Biochemist: Which surface of the target does this binder cover? The target is a putative transcriptional regulator from Eubacteriales, and the binder is a nanobody; each is numbered straight along its chain.
Target sequence: MKINNERLLLTMAKKNIYSFSQLSRESGVSKQTLSYIKNGKTCSIKTLNSISKALGVDVTEIIETD
Starting nanobody: QVQLVETGGGLVQPGGSLRLSCTASGFTSDFDFMTWYRQAPGKQRELVAVIRISNGRTNYTDSVRGRFTISRDNTKNMVYLQMNSLKPEDTAVYYCNVVDNHSWGQGTQVTVSS

Here is the predicted structure of the unmutated complex.
Amino acid sequence: MKINNERLLLTMAKKNIYSFSQLSRESGVSKQTLSYIKNGKTCSIKTLNSISKALGVDVTEIIETD
Amino acid sequence: QVQLVETGGGLVQPGGSLRLSCTASGFTSDFDFMTWYRQAPGKQRELVAVIRISNGRTNYTDSVRGRFTISRDNTKNMVYLQMNSLKPEDTAVYYCNVVDNHSWGQGTQVTVSS
């Protein structure tokens, strides 16, 4: 699974989350895993679900579309 | 540590245009996203625009889409925000940043009033 980081950043801002460090705290996803995502790597569906749950959005709002 | 200096703000009438500039020092290749935020008095800071440096993909908050354009000059380590069709509700201090940088510049004031 690949996250669209531009959509992710805008979604985070709507929830008053302004950094990946803050997202780590809110989602429980490690800073190392978020660094991987920030650099355009794929992530597990478990990680994707943790992020979308913390942001209160459906996963389709943050997934990369080819 | 990245240091950010915002310039280009000013007083402008509704319908006017401004181009904001962001100069980054201490910038490293570890950053792939550059952003513009704004904060109006009594309101929370909001993300306005984002650009992915590696591929030039952009996104905007709905209130500025079609009016604002984020861009970067890779040769000068500068990021710009072109603001057209300005409205009084665009009045704010504008800040640029990179993702995960915890330090902010002083910002540049944009005031839109007749």
């Amino acid at each position: 699974m690949k996250i669209n980081n531009e959509r992710l950043l805008l979604t985070m801002a709507k929830k008053n989350i302004y950094s990946f460090s803050q997202l780590s705290r809110e989602s429980g996803v490690s800073k190392q895993t978020l660094s991987y995502i920030k650099n355009g790597k794929t992530c597990s569906i478990k990680t994707l679900n943790s992020i979308s749950k913390a942001l209160g959005v459906d996963v389709t709002e943050i997934i990369e579309t080819d | 540590q990245v240091q950010l200096v915002e310039t280009g703000g000013g007083l402008v009438q509704p319908g006017g245009s401004l181009r904001l500039s962001c100069t980054a020092s201490g910038f490293t290749s570890d950053f792939d996203f550059m952003t513009w935020y704004r904060q109006a008095p009594g309101k929370q800071r909001e993300l306005v625009a984002v650009i992915r440096i590696s591929n030039g993909r952009t996104n905007y908050t709905d209130s500025v889409r079609g009016r604002f354009t984020i861009s970067r000059d890779n040769t000068k380590n500068m990021v710009y925000l072109q603001m057209n069709s300005l409205k009084p509700e665009d009045t704010a201090v504008y800040y640029c940043n990179v993702v995960d940088n915890h330090s902010w510049g002083q910002g540049t004031q944009v005031t839109v009033s007749s």

Structural biologist: It covers a mostly helical patch. Target residues N5, E6, L9, L10 and A13 form one stretch, F20, S21, Q22 and R25 another, and K38 and N39 a third, with Y18, S19 and E64 in loops nearby. So there is a greasy centre, L9, L10 and F20, ringed by charges: E6 and E64 acidic, R25 and K38 basic. In the starting model, binder F33 in CDR1 lies against N5, E6, L9 and K38. L47 covers L9, L10 and A13, R57 in CDR2 pairs with E64, and in CDR3 V99 touches L9 and F20 while D100 pairs with K38. All of this is computed: the structures are models, and whether a change helps or harms binding is a calculation too, not a measurement.

Biochemist: Start in CDR3, with V to A at position 99 and H to E at position 102. Does this pair weaken binding?

Structural biologist: No, it is predicted to strengthen it, so both changes enter the working design. A99 still touches L9 and F20, and its backbone now hydrogen-bonds with that of F20. H102 had only grazed S19; E102 hydrogen-bonds to S19 and forms a salt bridge with R25. An acid facing a basic residue probably helps, but the two changes came together, so neither can claim the gain.

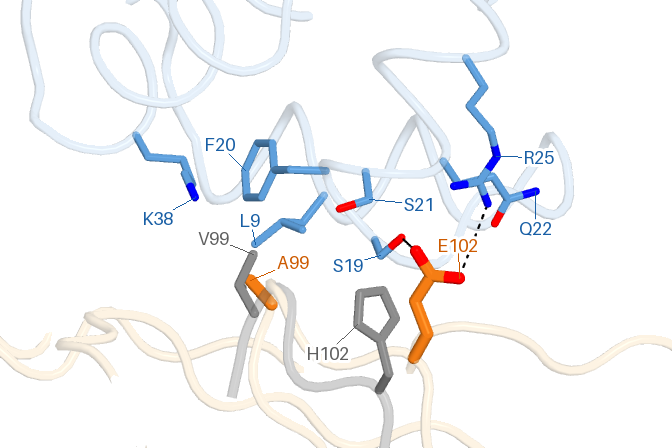
V to A at position 99 and H to E at position 102, with target residues L9, S19, F20 and R25. Each close-up shows one of several predicted models, with close polar atoms joined by dashes; the description keeps to bonds found in a majority of the models.

Biochemist: Next, R to F at position 52 in CDR2, with D to N at position 100 in CDR3. Is this double change deleterious to binding of the target?

Structural biologist: Yes, deleterious by prediction, and the working design stays as it was. There, R52 only skims N5, E6 and K38, while D100 forms a salt bridge with K38. The mutant has no reliably modelled placement, so its new contacts can't be read. Asparagine carries no charge to offer K38, which may contribute, though the two changes aren't separated.

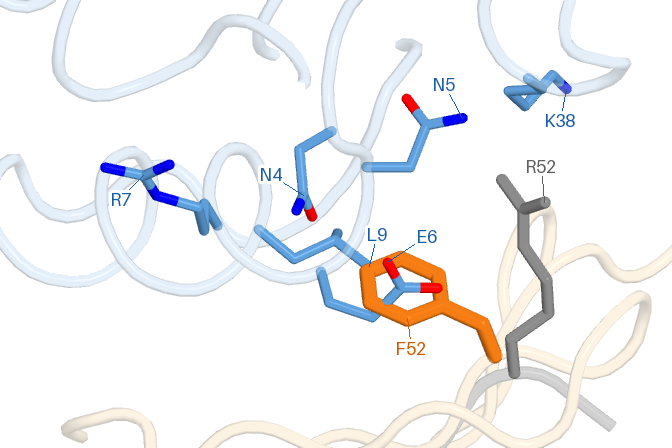
R to F at position 52, laid onto the earlier design's pose, with target residues N5, E6 and K38.

Biochemist: Could I trouble you to assess whether A to W at position 99 turns this into a better or a worse binder?

Structural biologist: A worse binder, according to the model, so A99 stays. W99 reaches more of the target, touching L9, M12, Y18, S19 and F20. But the backbone hydrogen bond with F20 disappears, as do the salt bridges from D100 to K38 and from E102 to R25. The likely reason is size: the bulky ring seems to cost CDR3 its polar contacts.

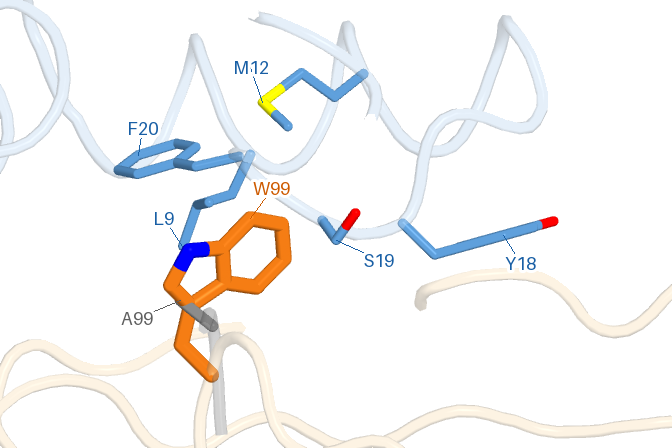
A to W at position 99, with target residues L9, M12, Y18, S19 and F20.

Biochemist: Now CDR1. Is the binder improved by D to T at position 32?

Structural biologist: It appears so, on the computed ranking, and T32 joins the working design. D32 had no steady contact with the target, whereas T32 rests against K38. L47 gives up its contact with A13 in exchange. The new contact may help, but it doesn't explain why an acid so near a lysine should do less well.

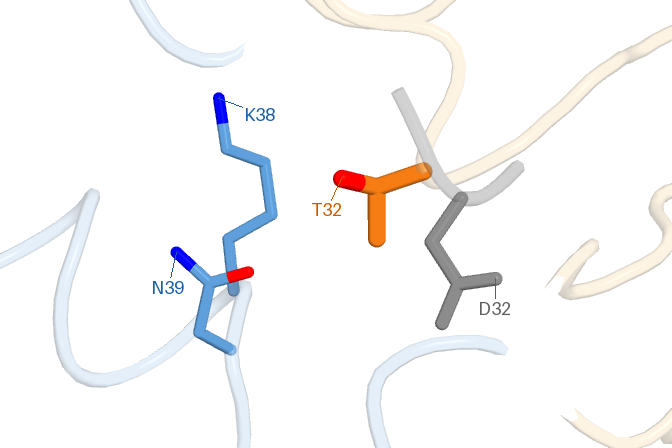
D to T at position 32, with target residues K38 and N39.

Biochemist: Pick the right word for the predicted binding of the E to K mutant at position 102: stronger or weaker?

Structural biologist: Weaker, and by a large margin; E102 is kept. In the working design it forms a salt bridge with R25. K102 would put a positive charge where the target already has one, and repulsion is the probable cause. The mutant's placement isn't modelled reliably, so that rests on charge rather than on observed contacts.

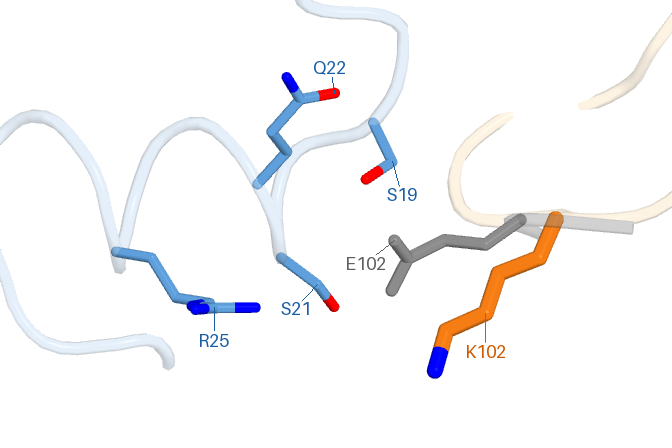
E to K at position 102, with target residues S19, S21, Q22 and R25.

Biochemist: Is predicted binding diminished when R goes to S at position 52 and E goes to Y at position 102?

Structural biologist: Yes, greatly diminished, and neither change is kept. R52 here forms a salt bridge with E6 and hydrogen-bonds to the backbone of K38, and E102 pairs with R25. Serine and tyrosine are both uncharged, so both salt bridges would be lost, a plausible reason for the drop. With no dependable pose for the mutant, the shares can't be divided.

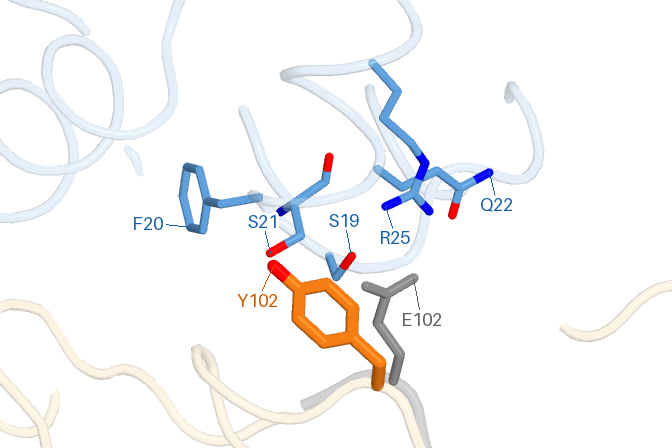
E to Y at position 102, laid onto the earlier design's pose, with target residues S19, F20 and R25.

Biochemist: Does changing R to L at position 57 in CDR2, along with D to G at position 100, weaken binding?

Structural biologist: Yes, the prediction is much weaker binding, and the working design is unchanged. R57 forms salt bridges with E6 and E64; D100 forms one with K38 and hydrogen-bonds to the backbone of F20. Leucine and glycine can make none of these through their side chains, which probably matters. Again the mutant has no trustworthy pose, and the pair can't be split.

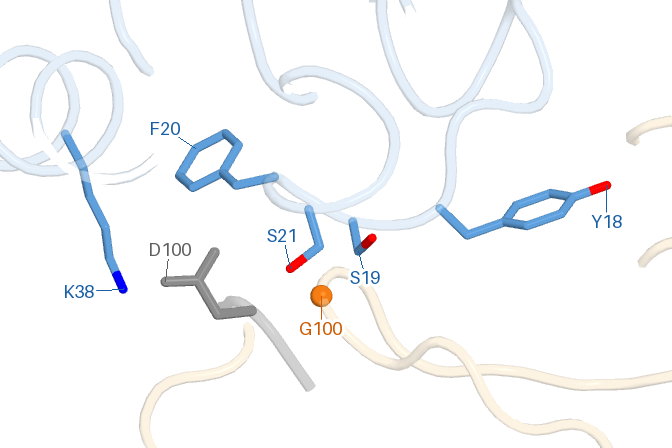
D to G at position 100, with target residues F20, S21 and K38.

Biochemist: Then take position 57 by itself. Is R to N deleterious to binding of the target?

Structural biologist: Yes, deleterious in the prediction, so R57 remains. N57 only brushes E6, and both salt bridges, to E6 and E64, are gone. F33 also loses K38, and Q44 loses N16. With a single change made, the loss belongs to position 57, and the missing positive charge beside two acids is the likeliest reason.

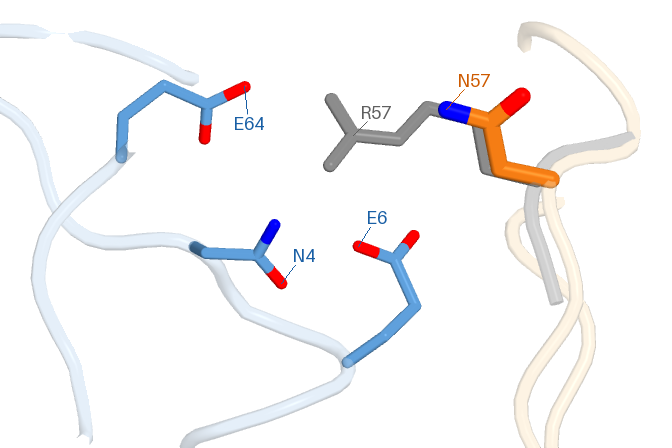
R to N at position 57, with target residues E6 and E64.

Biochemist: Back in CDR1, could I trouble you to assess whether F to Y at position 33 with M to L at position 34 gives a better or a worse binder?

Structural biologist: A better binder, as modelled, and both changes are carried forward. Y33 keeps F33's contacts with N5, E6, L9 and K38, loses the one with F20, and adds a hydrogen bond to N5. Position 34 has no steady target contact before or after. The tyrosine hydroxyl is a reasonable explanation, though L34 hasn't been tested apart from it.

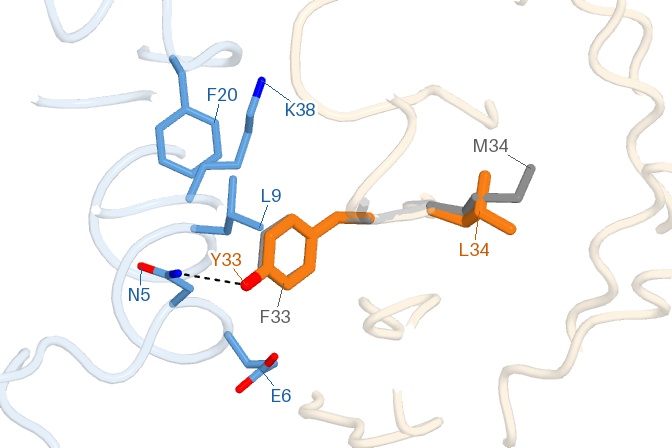
F to Y at position 33 and M to L at position 34, with target residues N5, E6, L9 and K38.

Biochemist: Is the binder improved by N to Q at position 59 in CDR2 together with A to M at position 99?

Structural biologist: It appears not; predicted binding worsens a great deal, and both changes are dropped. Q59 still touches E6 and L10, as N59 did. M99 touches L9 and F20 but loses the backbone hydrogen bond with F20. That loss recalls W99, yet it seems too little to explain so large a fall, and the pair isn't separated.

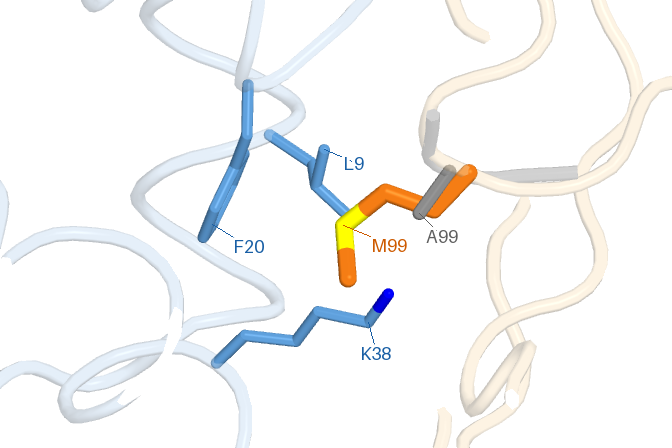
A to M at position 99, with target residues L9, F20 and K38.

Biochemist: Pick the right word for the mutant with D to M at position 30 and Y to F at position 33, both in CDR1: stronger or weaker?

Structural biologist: Weaker, by prediction, so D30 and Y33 stay. F33 still covers N5, E6 and L9 and regains F20, but the hydrogen bond to N5 and the contact with K38 are gone. Position 30 shows no steady contact either way in this comparison. Losing the hydroxyl is a fair suspect, with M30 not excluded.

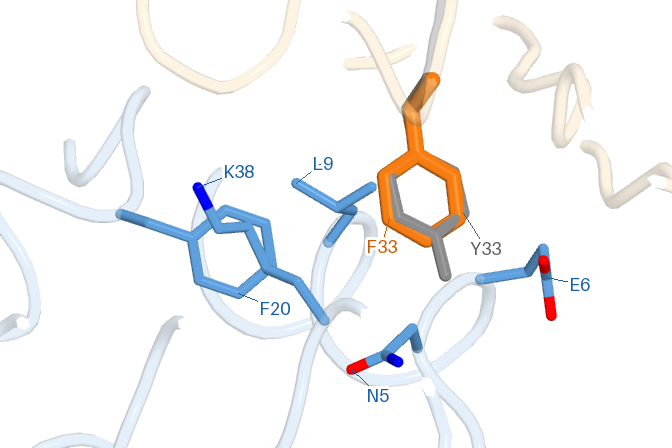
Y to F at position 33, with target residues N5, E6, L9, F20 and K38.

Biochemist: Is binding to the target diminished by N to G at position 55 in CDR2?

Structural biologist: No, it is enhanced in the prediction, and G55 enters the working design. Neither N55 nor G55 has a steady target contact, and the only listed difference is a loss, E102's hydrogen bond to S19. The contacts don't explain this gain.

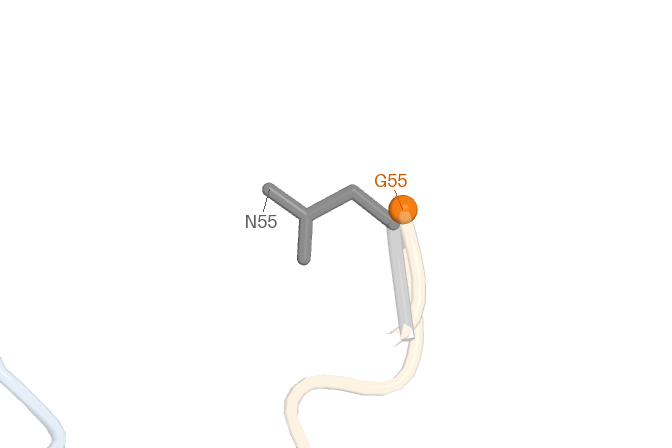
N to G at position 55, with no target residue close enough to be drawn.

Biochemist: In CDR3 again, does A to V at position 99 with E to D at position 102 weaken binding?

Structural biologist: Yes, it does in the model, and A99 and E102 are retained. V99 touches L9 and F20 but loses the backbone hydrogen bond with F20. D102 has no steady contact, so the salt bridge with R25 goes. Aspartate has the same charge on a shorter side chain, so reach may be the problem, though V99 could share the blame.

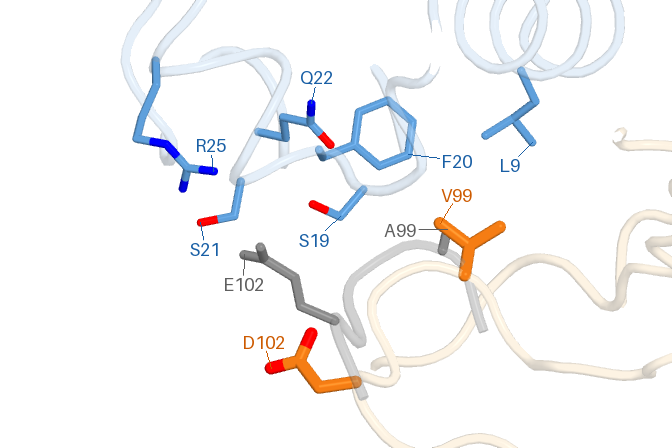
A to V at position 99 and E to D at position 102, with target residues L9, F20 and R25.

Biochemist: Is the mutant with D to S at position 30 and Y to D at position 33 deleterious to binding of the target?

Structural biologist: Yes, strongly so by prediction, and the working design doesn't move. D30, now modelled in a salt bridge with K38, becomes a serine that hardly meets it. D33 keeps only L9, loses the hydrogen bond to N5, and sits near E6. Two negative charges close together should repel, a likely contributor.

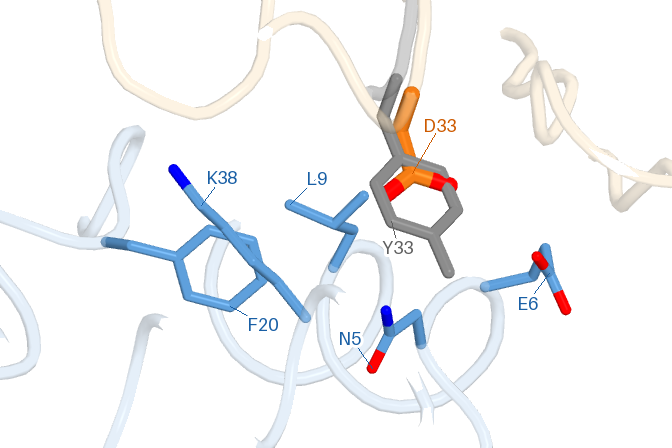
Y to D at position 33, with target residues N5, E6, L9 and K38.

Biochemist: Could I trouble you to assess whether T to D at position 58 in CDR2, with A to V at position 99, makes a better or a worse binder?

Structural biologist: A worse binder, on the computed ranking; neither change is adopted. Position 58 just grazes E6 before and after, but D58 brings a negative charge towards that acid, which may hurt. V99 again lacks the backbone hydrogen bond with F20, and E102 loses R25. The two effects remain entangled.

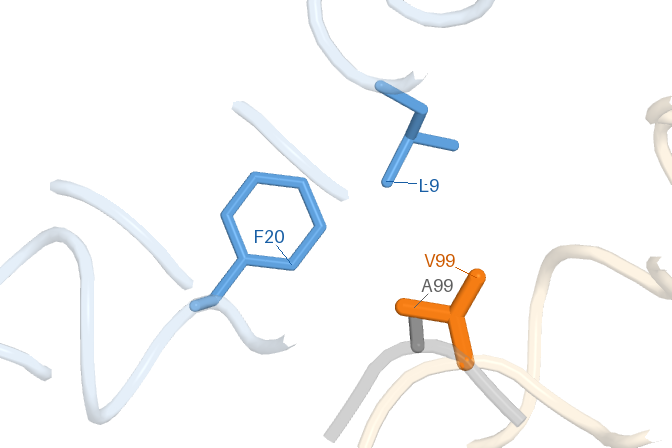
A to V at position 99, with target residues L9 and F20.

Biochemist: Is the binder improved by D to S at position 30 alone?

Structural biologist: It appears not; predicted binding is about the same, and D30 stays in the working design. The salt bridge with K38 vanishes without a visible penalty. Perhaps that bridge contributes little, since D100 also pairs with K38.

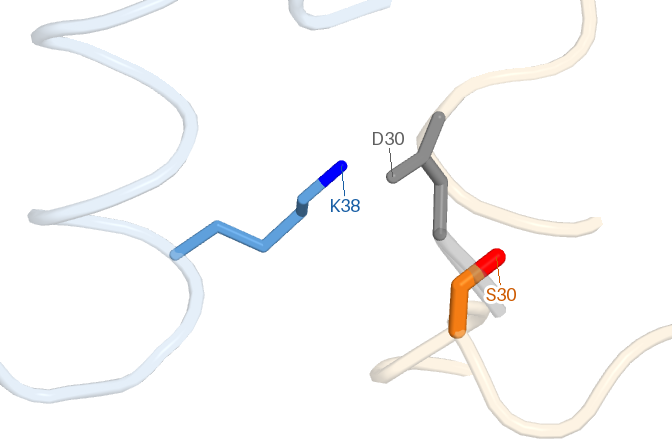
D to S at position 30, with target residue K38.

Biochemist: Pick the right word for the mutant with T to D at position 32 and E to H at position 102: stronger or weaker?

Structural biologist: Weaker, and far weaker by prediction, so T32 and E102 hold their places. D32 only skims K38 and N39, where T32 had rested on K38. H102 has no steady contact, so the salt bridge with R25 is lost. That lost pairing is a sensible suspect, but both positions revert to their starting residues here, and their effects can't be told apart.

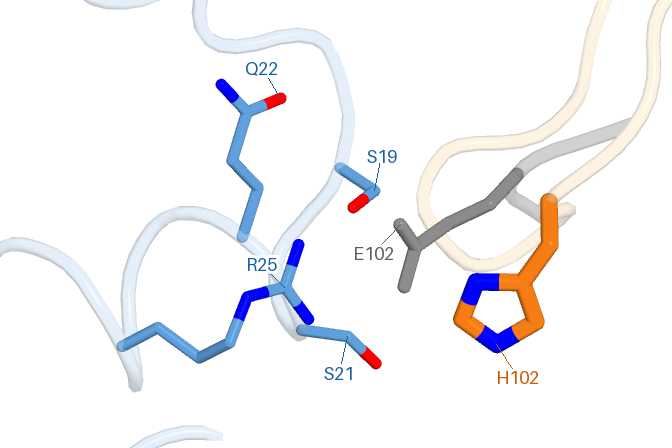
E to H at position 102, with target residues S19, S21, Q22 and R25.

Biochemist: Is binding diminished in the mutant with Y to Q at position 33 and N to I at position 59?

Structural biologist: Yes, severely diminished in the prediction, and both changes are rejected. Q33 touches L9 and hydrogen-bonds to its backbone, but loses N5, E6 and K38. I59 keeps L10 and loses E6. The whole binder also shifts on the target, so the fall can't be pinned on one residue; losing the tyrosine's broad aromatic contact may be part of it.

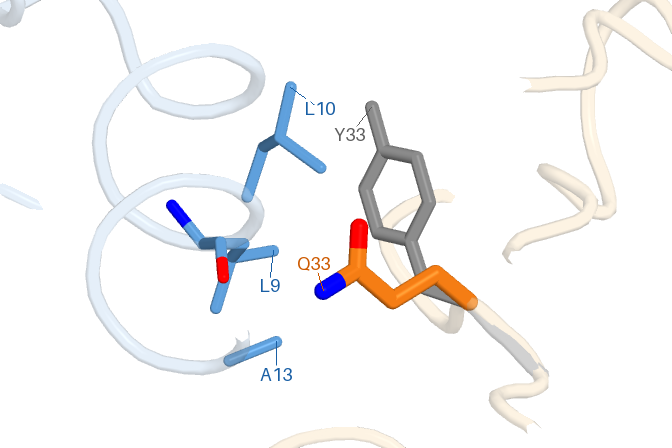
Y to Q at position 33, with the old binder laid onto the new pose and target residues L9, L10 and A13.

Biochemist: Does D to S at position 30 with Y to N at position 33 weaken binding?

Structural biologist: Yes, it is predicted to, and the working design stands. N33 hydrogen-bonds to E6 and touches L9, but gives up N5 and K38. Since S30 alone is neutral, the loss points to position 33, where asparagine is probably too small to cover what tyrosine covers.

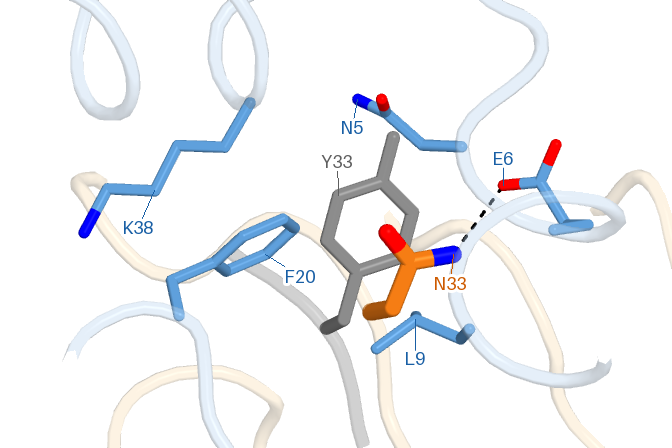
Y to N at position 33, with target residues N5, E6, L9 and K38.

Biochemist: That was the last mutant. Where does the working design end up?

Structural biologist: It is the best of the series, predicted to bind far better than the start, and it carries T32, Y33, L34, G55, A99 and E102.
Final nanobody: QVQLVETGGGLVQPGGSLRLSCTASGFTSDFTYLTWYRQAPGKQRELVAVIRISGGRTNYTDSVRGRFTISRDNTKNMVYLQMNSLKPEDTAVYYCNVADNESWGQGTQVTVSS

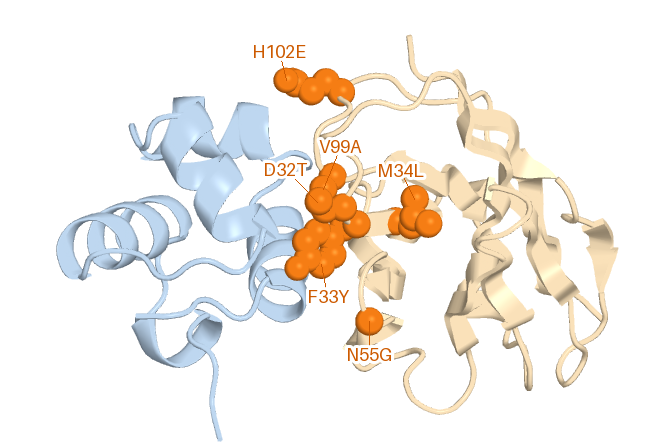
The whole final complex, target in pale blue and binder in pale orange, with the side chains that differ from the start as orange spheres.

Biochemist: So what does this target want from a binder?

Structural biologist: The predictions favor matching its charges around a well-covered greasy centre. At position 57 they favor arginine, facing E6 and E64; asparagine alone is worse. At 102 they favor glutamate, facing R25: lysine alone is much worse, and aspartate, histidine and tyrosine did poorly in company with other changes. D100, facing K38, looks worth keeping, though it was only ever changed alongside something else.

At 33 they favor tyrosine, a broad aromatic ring with a polar tip for N5, E6, L9 and K38; small or acidic replacements fare worse. At 99 they favor alanine, small enough to keep the backbone hydrogen bond with F20. Tryptophan alone is worse, and valine and methionine lose that bond too, though always with a partner change. T32 is favored over aspartate, and G55 over asparagine, for reasons the contacts leave unclear. Position 30 tolerates serine.

What to avoid, then, is a positive charge near R25, a negative one near E6, and bulk at 99. More contacts don't guarantee a better prediction, as W99 shows.